# Nanobody variants against a Weeksellaceae DUF3127 domain-containing protein

Target sequence: MAKPLSFYGQINYTQLKKALRSGYVKAQRIQTKNGEEIVFDINVWVHEEADQYNNNAAIQCTLTKEAFEANVKNDYYIGNLRYKVPKVTEASQEDINNVFANDDDDDLPF

Starting nanobody, numbered sequentially along the chain: QVQLQESGGGLVQAGGSLRLSCTTSGFTFSSTIISWFRQAPGEEREFVGAIVWVSGYTDYADSVKGRFTISRDNAKNTFYLQMNSLKTEDTAVYYCAKASVGGRFRPAKNMDYWGQGTQVTVSS

Co-folded model of the target and the binder:
């Protein structure tokens, strides 16, 4: 069974604002119980290998259908992600050490 | 079928104010930019300003900056052009317009849909 993948990184808010102002990316204003919220569509491109900046994935806004069909270049990248490597268990090393420390000492009292 | 319709034009004295409305239908607002243009007799249509529906971000021609404000009504599919400190040079037919490709909000030749226009006349 595969463990869940974990990524971390940043959203570049400056680039997000530019994308949302462009008119080319899919985004909506929605009404919620908390007022107006803005949502926008993304693709996450997971690389087979980390790129030259050690990033494992990129976050890109999705073009509107009209922009895509008009061959608008989609340069609306708003962040990069790195795969979070699970930490190797130190408890396993401790358990090994403890076993060896208690190995086969005989008490001779008498 | 995208439809745009302007209203609110009229006669106003120089220094006065007027608010135009652009009522819209037939498209989603998701990535819409609505542009305002104006045309004086014998002139080509001139960009006035634009608003990005999603963000409310606006941009204006230099000739109207600080005097004109574009806004939107979330509930009514309506956009407004508030014109303050009007000058005789602002006399024109005012249009709202939309391109099929939202980010192409100027110049006039990029617009695919136009309203019928509303006359604004500024007297001295």
């Amino acid at each position: 069974m595969a463990k869940p993948l974990s990524f971390y990184g940043q959203i570049n808010y400056t680039q997000l604002k530019k994308a949302l102002r462009s008119g080319y990316v899919k985004a909506q204003r929605i009404q919620t119980k908390n007022g107006e919220e803005i949502v926008f569509d993304i693709n996450v491109w997971v690389h087979e290998e980390a790129d030259q900046y050690n990033n494992n994935a990129a976050i890109q806004c999705t073009l509107t259908k009209e922009a895509f069909e008009a061959n608008v270049k989609n340069d609306y990248y708003i962040g990069n992600l790195r795969y979070k490597v699970p930490k190797v268990t130190e408890a396993s090393q401790e358990d090994i050490n403890n076993v060896f420390a208690n190995d086969d000492d005989d008490d001779l009292p008498f | 079928q995208v439809q745009l319709q302007e209203s609110g034009g009229g006669l106003v004295q120089a220094g006065g104010s007027l608010r135009l409305s652009c009522t819209t239908s037939g498209f989603t607002f998701s990535s819409t930019i609505i542009s305002w243009f104006r045309q004086a007799p014998g002139e080509e249509r001139e960009f006035v300003g634009a608003i990005v529906w999603v963000s409310g971000y606006t941009d204006y021609a230099d000739s109207v900056k600080g005097r004109f404000t574009i806004s939107r009504d979330n509930a009514k599919n309506t956009f407004y052009l508030q014109m303050n400190s009007l000058k005789t040079e602002d006399t024109a037919v005012y249009y709202c317009a939309k391109a099929s490709v939202g980010g192409r909000f100027r110049p006039a030749k990029n617009m695919d849909y136009w309203g019928q226009g509303t006359q604004v006349t500024v007297s001295s």

All structures and outcomes here are computed rather than measured, with each edit's effect inferred from how a prediction model rates the interface.

## CDR1 and CDR3 around the target's Gly23

What does I33V do in CDR1? It gives a predicted gain and becomes the incumbent, the design on which further edits build. The binder's Ile33 rests against the target's Gly23, which the shorter valine only grazes. In CDR2, Val54 loses the target's Ile38, while Ser55 gains packing and a backbone hydrogen bond with the target's Leu20. Less bulk may let the loops settle differently.

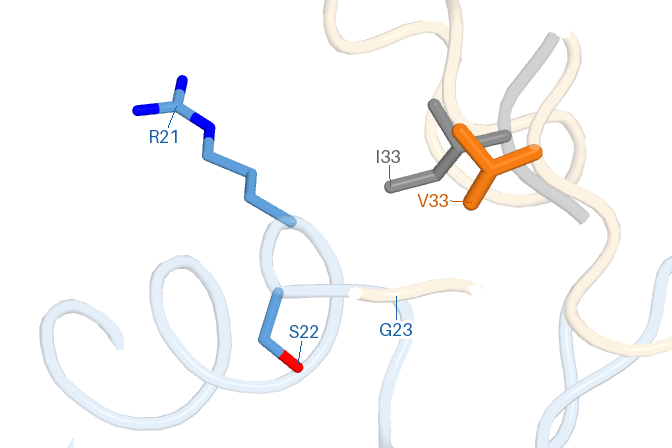
I33V is shown near the target's Arg21, Ser22 and Gly23, with the old side chain gray, the new one orange and target residues blue. Each close-up shows one of several predicted models, with close polar atoms joined by dashes; some don't hold up in repeat predictions, and the text doesn't count them.

How does G103P fare in CDR3? Predicted binding is much weaker. The binder's Gly103 makes a backbone-to-backbone hydrogen bond with the target's Gly23, and with proline the model cannot place the nanobody reliably. Proline restricts the backbone and lacks an amide hydrogen, either of which could upset this close approach.

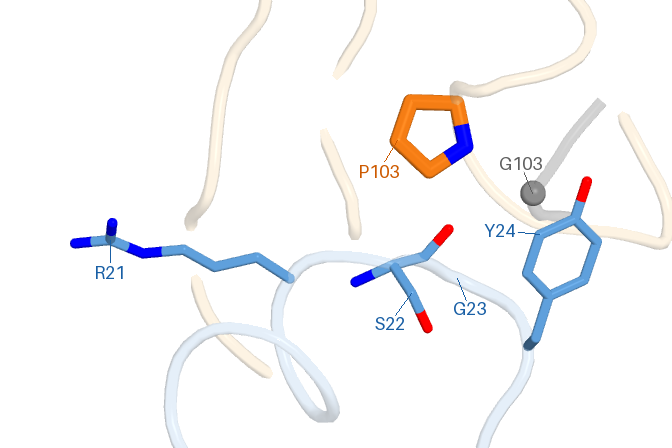
G103P is overlaid on the incumbent's pose beside the target's Arg21 to Tyr24.

What about G103V? This too is a large predicted loss, with no dependable bound structure. Valine keeps the amide hydrogen, so the likelier shared problem is that bonding to the target's Gly23 needs glycine's small size or flexibility.

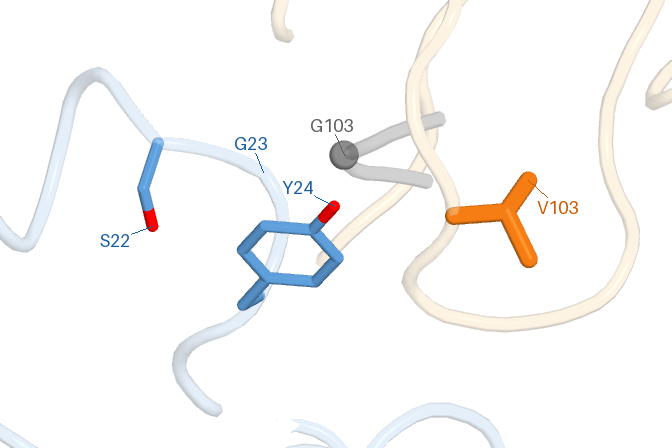
G103V is overlaid on the incumbent's pose near the target's Ser22, Gly23 and Tyr24.

What follows from W53Y+Y57R+R104K+F105L? The variant is far less likely to bind, by the model. In the incumbent, Tyr57 and Arg104 lie against the target's Arg21 and Tyr24, while Trp53 and Phe105 brush the target's Arg29 and Ser22. An arginine facing Arg21 could be repelled, but the variant's placement is uncertain and no single edit can be blamed.

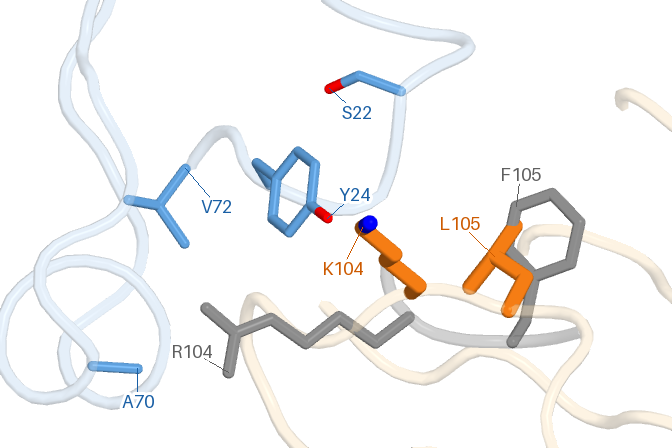
R104K+F105L is superimposed on the incumbent's pose with the target's Ser22, Tyr24, Ala70 and Val72.

## CDR2 and CDR3 across the target's strand and loop

How does the model respond to V54L in CDR2? It predicts a large loss. The binder's Val54 sits on the target's Ala27 and Gln28, and its backbone hydrogen bonds to Arg29. Leucine keeps these contacts and adds packing on the target's Arg29 and Ile38. However, the binder's Ser55 lets go of the target's Leu20, and the binder's Asn74 loses a hydrogen bond to the target's Glu36. The longer side chain may push its neighbours out of position.

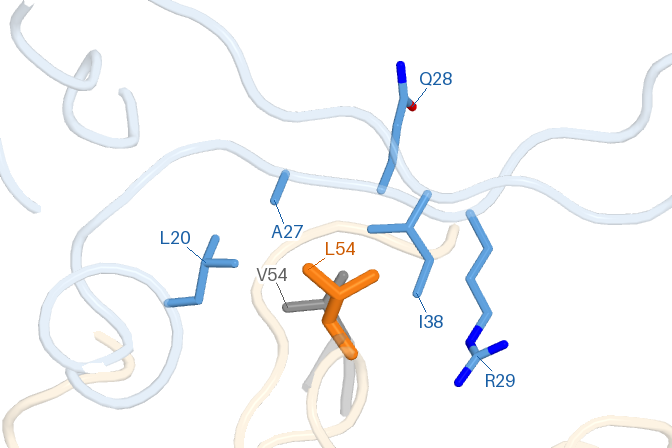
V54L is shown among the target's Leu20, Ala27, Gln28, Arg29 and Ile38.

What happens with G103R? Predicted binding is again far weaker, and no convincing complex emerges. A long, flexible, charged residue fares like proline and valine, supporting the inference that the backbone contact with the target's Gly23 leaves little room for a side chain.

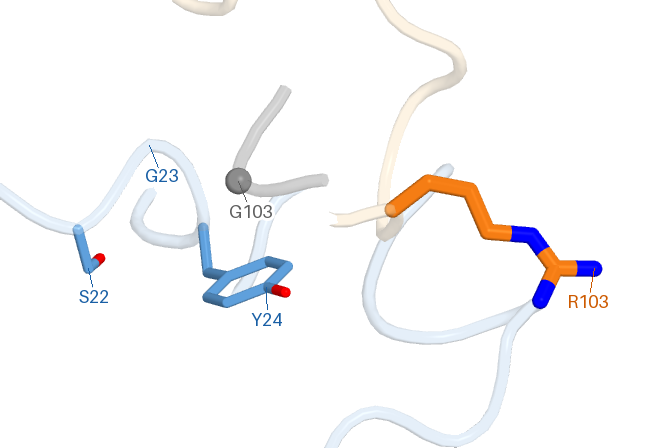
G103R is overlaid on the incumbent's pose next to the target's Ser22, Gly23 and Tyr24.

Where does V54I+Y57W+S100K+R104L lead? To a large predicted loss. The edits enlarge the binder residues facing the target's Ala27, Gln28 and Arg21, put lysine where serine skims the target's Glu66, and remove the arginine lying on its Tyr24. Lysine might seem a good partner for glutamate, but without a trustworthy pose the effects cannot be separated.

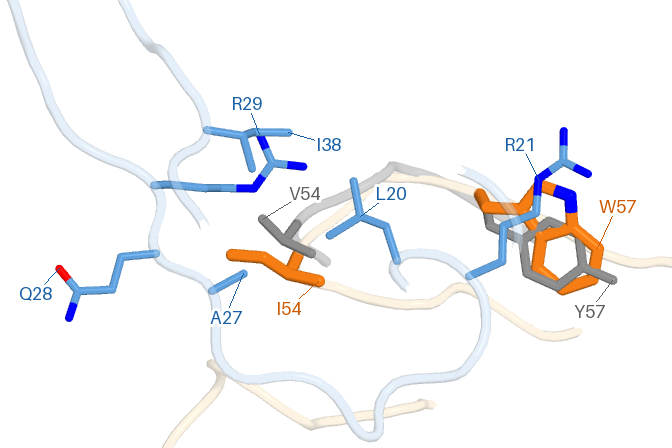
V54I+Y57W is shown with the target's Leu20, Arg21, Ala27 to Arg29 and Ile38.

And S31F+S55I+V101K+G103F? By the model, binding is much less likely, and the docking is unresolved. The binder gives up two serine hydroxyls that bond to the target's backbone at Ala27 and Leu20, along with the valine nestled against the target's Tyr24, Glu66 and Ala67. Replacing the binder's Gly103 could alone account for the result, so it says little about the other edits.

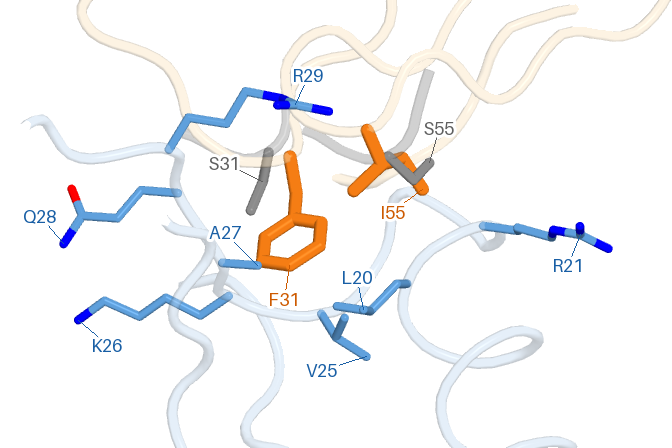
S31F+S55I is superimposed on the incumbent's pose near the target's Leu20, Arg21 and Val25 to Arg29.

## The binder's loops around the target's Arg21, Tyr24 and Arg29

What does S55V do alone? Predicted binding is stronger, and the edit joins I33V in the incumbent. The binder's Ser55 touches the target's Leu20 and bonds to its backbone. Valine gives up that bond but packs against both Leu20 and Arg21 in the target's helix. The broader nonpolar contact seems to outweigh this loss and that of the bond between the binder's Asn74 and the target's Glu36.

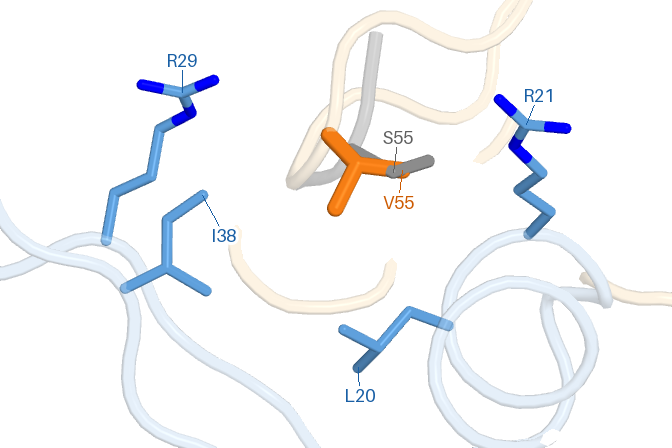
S55V is shown beside the target's Leu20, Arg21, Arg29 and Ile38.

How does S31N+W53T+G56D+N110D compare? It brings a predicted gain, and all four edits pass into the incumbent. Where the binder's Ser31 by now makes only glancing contacts, Asn31 bonds to the backbone of the target's Ala27 and packs on Ala27 and Gln28. Thr53 exchanges tryptophan's packing on the target's Arg29 for a backbone hydrogen bond, and Asp56 forms a salt bridge with that arginine, which glycine hardly reached. Binder position 110 has no lasting contact either way.

Nearby, the binder's Ser30 shifts from the target's Gln28 to Arg29, and the binder's Val52 meets the target's Arg21. Pairing opposite charges is a plausible source of the gain, but the edits arrive together and share the credit.

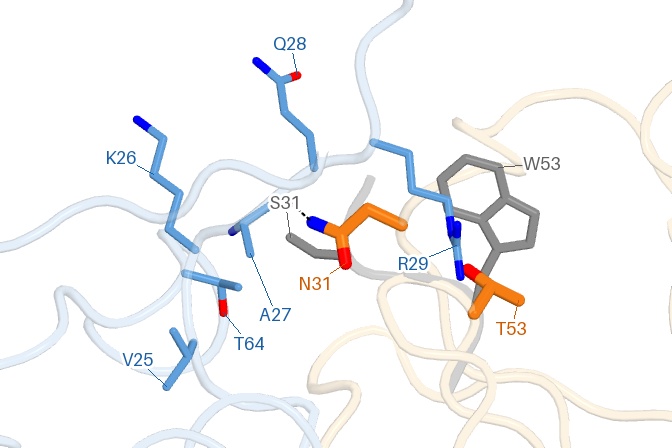
S31N+W53T is shown against the target's Val25 to Arg29 and Thr64.

What is the effect of V101A in CDR3? A large predicted loss follows. The binder's Val101 fits against the target's Tyr24, Glu66 and Ala67, whereas alanine only skims that surface. The binder also loses the Gly103 bond to the target's Gly23, the Arg104 packing on Tyr24 and the Ser30 packing on Arg29. A new bond from the binder's Asn31 to the backbone of the target's Val25 does not compensate. Valine's branch probably helps seat the whole loop.

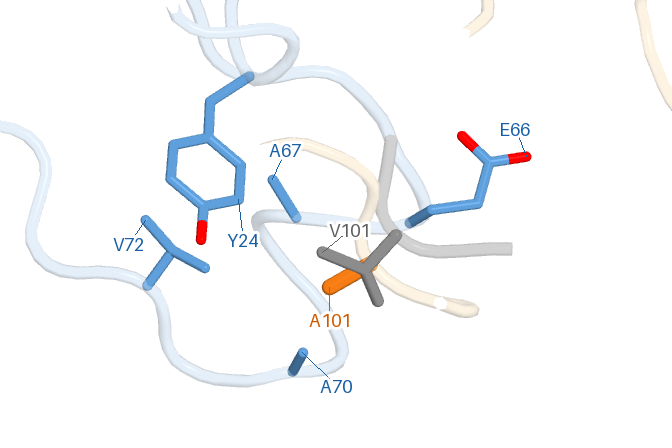
V101A is shown with the target's Tyr24, Glu66, Ala67, Ala70 and Val72.

What comes of I34V+T53E+V54L+V55T? Predicted binding is far weaker. The binder's Glu53 keeps the backbone bond to the target's Arg29 and adds a salt bridge, but Asp56 loses its own. Leu54 reaches the target's Ile38, Thr55 holds the target's Leu20 but not Arg21, and binder position 34 stays out of steady contact. The binder's Ser30 and Val52 lose their packing too. V54L is a suspect, given its earlier result, though it is not isolated here.

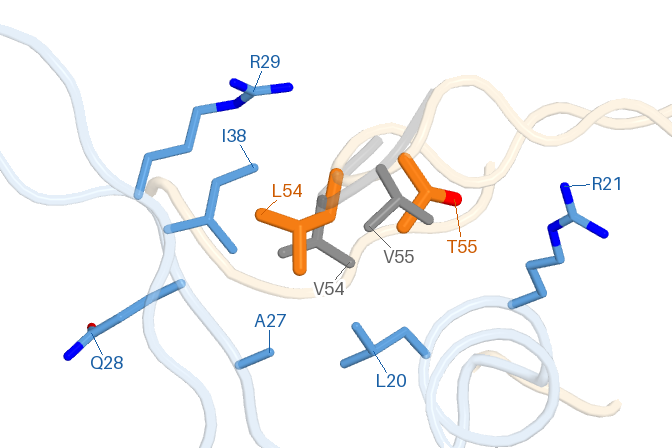
V54L+V55T is shown near the target's Leu20, Arg21, Ala27 to Arg29 and Ile38.

## CDR1 beside the target's Gly23 and Ala27

How does V33L fare? The variant is less likely to bind, by the model. Both side chains make only faint contact with the target's Gly23, but with leucine the binder's Val52 comes away from the target's Arg21. Valine outranks both isoleucine and leucine in their respective comparisons, suggesting that bulk here disturbs the neighbouring CDR2.

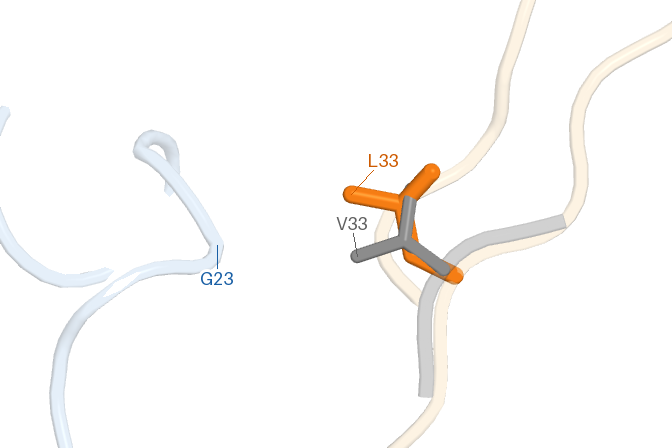
V33L is shown next to the target's Gly23.

What does the return to serine, N31S, do? Predicted binding is about the same, and the incumbent keeps Asn31. Serine still rests on the target's Gln28 but loses the hydrogen bond and packing at Ala27. Those contacts appear dispensable, which points to the other edits as the source of the earlier combined gain.

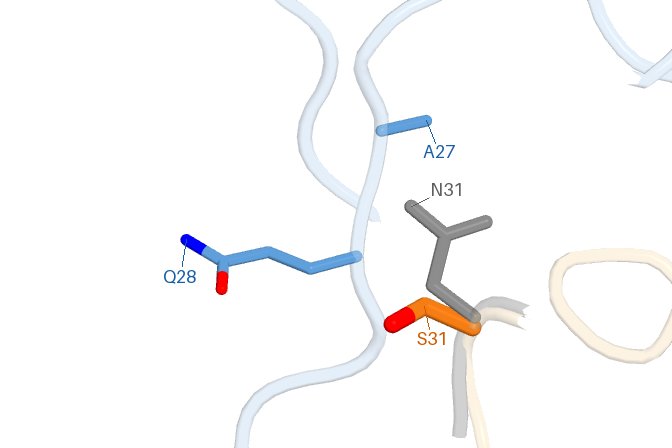
N31S is shown beside the target's Ala27 and Gln28.

## CDR2 and CDR3 near the target's helices

What happens with V54H+V101N+G103L+R104Y? The predicted loss is large, and the model settles on no reliable arrangement. Polar residues replace the valines that sit on the target's Ala27 and Gln28 and on its Tyr24, Glu66 and Ala67. The binder also loses Arg104, which packs on the target's Tyr24 and bonds to the backbone of Ala70. Once more, removing the binder's Gly103 may be enough by itself.

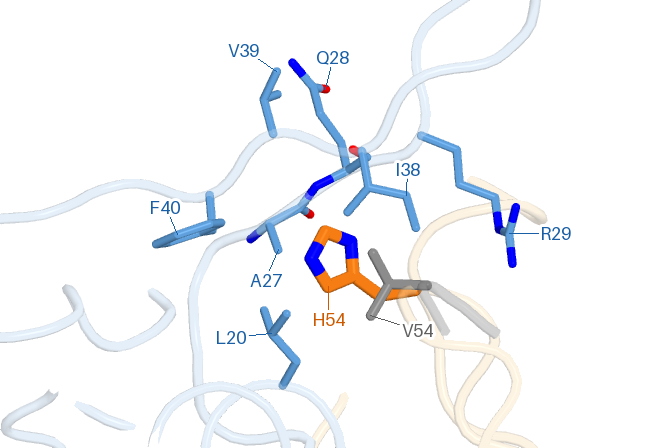
V54H is overlaid on the incumbent's pose among the target's Leu20, Ala27 to Arg29 and Ile38 to Phe40.

How about V55Y? Binding becomes much less likely, by the model. The binder's Val55 lies against the target's Leu20 and Arg21, and an aromatic ring is probably too large for that space, although the predicted complex is too uncertain to confirm it.

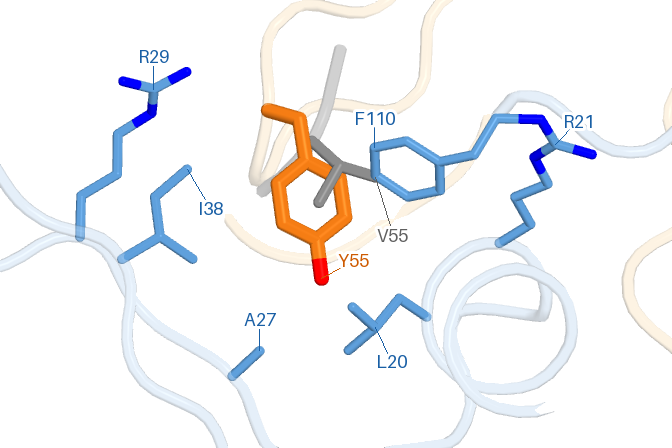
V55Y is shown with the target's Leu20, Arg21, Ala27, Arg29, Ile38 and Phe110.

What does S100N do in CDR3? It leaves predicted binding essentially unchanged, so the incumbent retains Ser100. Serine and asparagine both merely brush the target's Glu66, suggesting that neither contributes much.

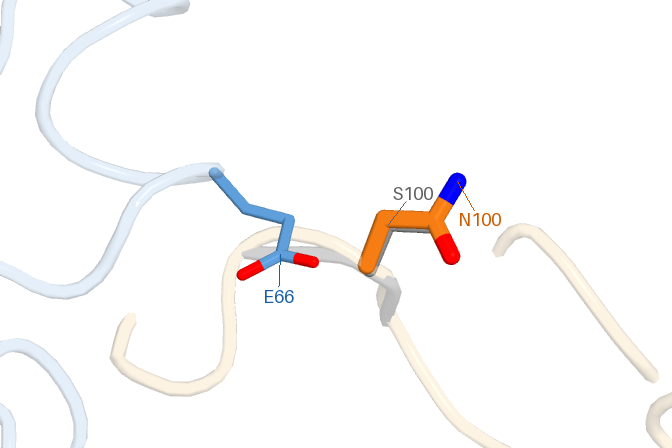
S100N is shown near the target's Glu66.

## The whole interface

The best design overall carries S31N+I33V+W53T+S55V+G56D+N110D. Its predicted binding is far stronger than the starting nanobody's, and its interface is modelled with confidence.

Its sequence: QVQLQESGGGLVQAGGSLRLSCTTSGFTFSNTVISWFRQAPGEEREFVGAIVTVVDYTDYADSVKGRFTISRDNAKNTFYLQMNSLKTEDTAVYYCAKASVGGRFRPAKDMDYWGQGTQVTVSS

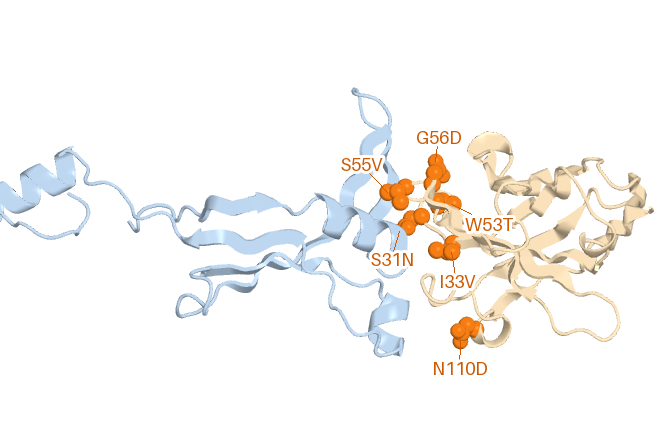
The final complex is shown with the target pale blue, the binder pale orange and side chains that differ from the start as orange spheres.

What, then, does this target want from a binder? In CDR2, the predictions favor compact nonpolar side chains: Val54 on the target's Ala27 and Gln28, and Val55 on its Leu20 and Arg21, with the binder's Val52 and Tyr57 also against that arginine. The target's Arg29 takes backbone hydrogen bonds from the binder's Thr53 and Val54 and a salt bridge from Asp56, though the separate value of these contacts is untested.

In CDR3, the predictions favor Gly103 against the backbone of the target's Gly23, and Val101 on its Tyr24, Glu66 and Ala67. The binder's Arg104 adds contacts with the target's Tyr24 and Ala70. Valine is the preferred residue at binder position 33, while positions 31 and 100 accept serine or asparagine.

The edits to avoid, by the model, are replacing the binder's Gly103, shrinking Val101, and adding bulk such as leucine at 33 or 54 or tyrosine at 55. An extra contact at one position can cost more among its neighbours than it brings.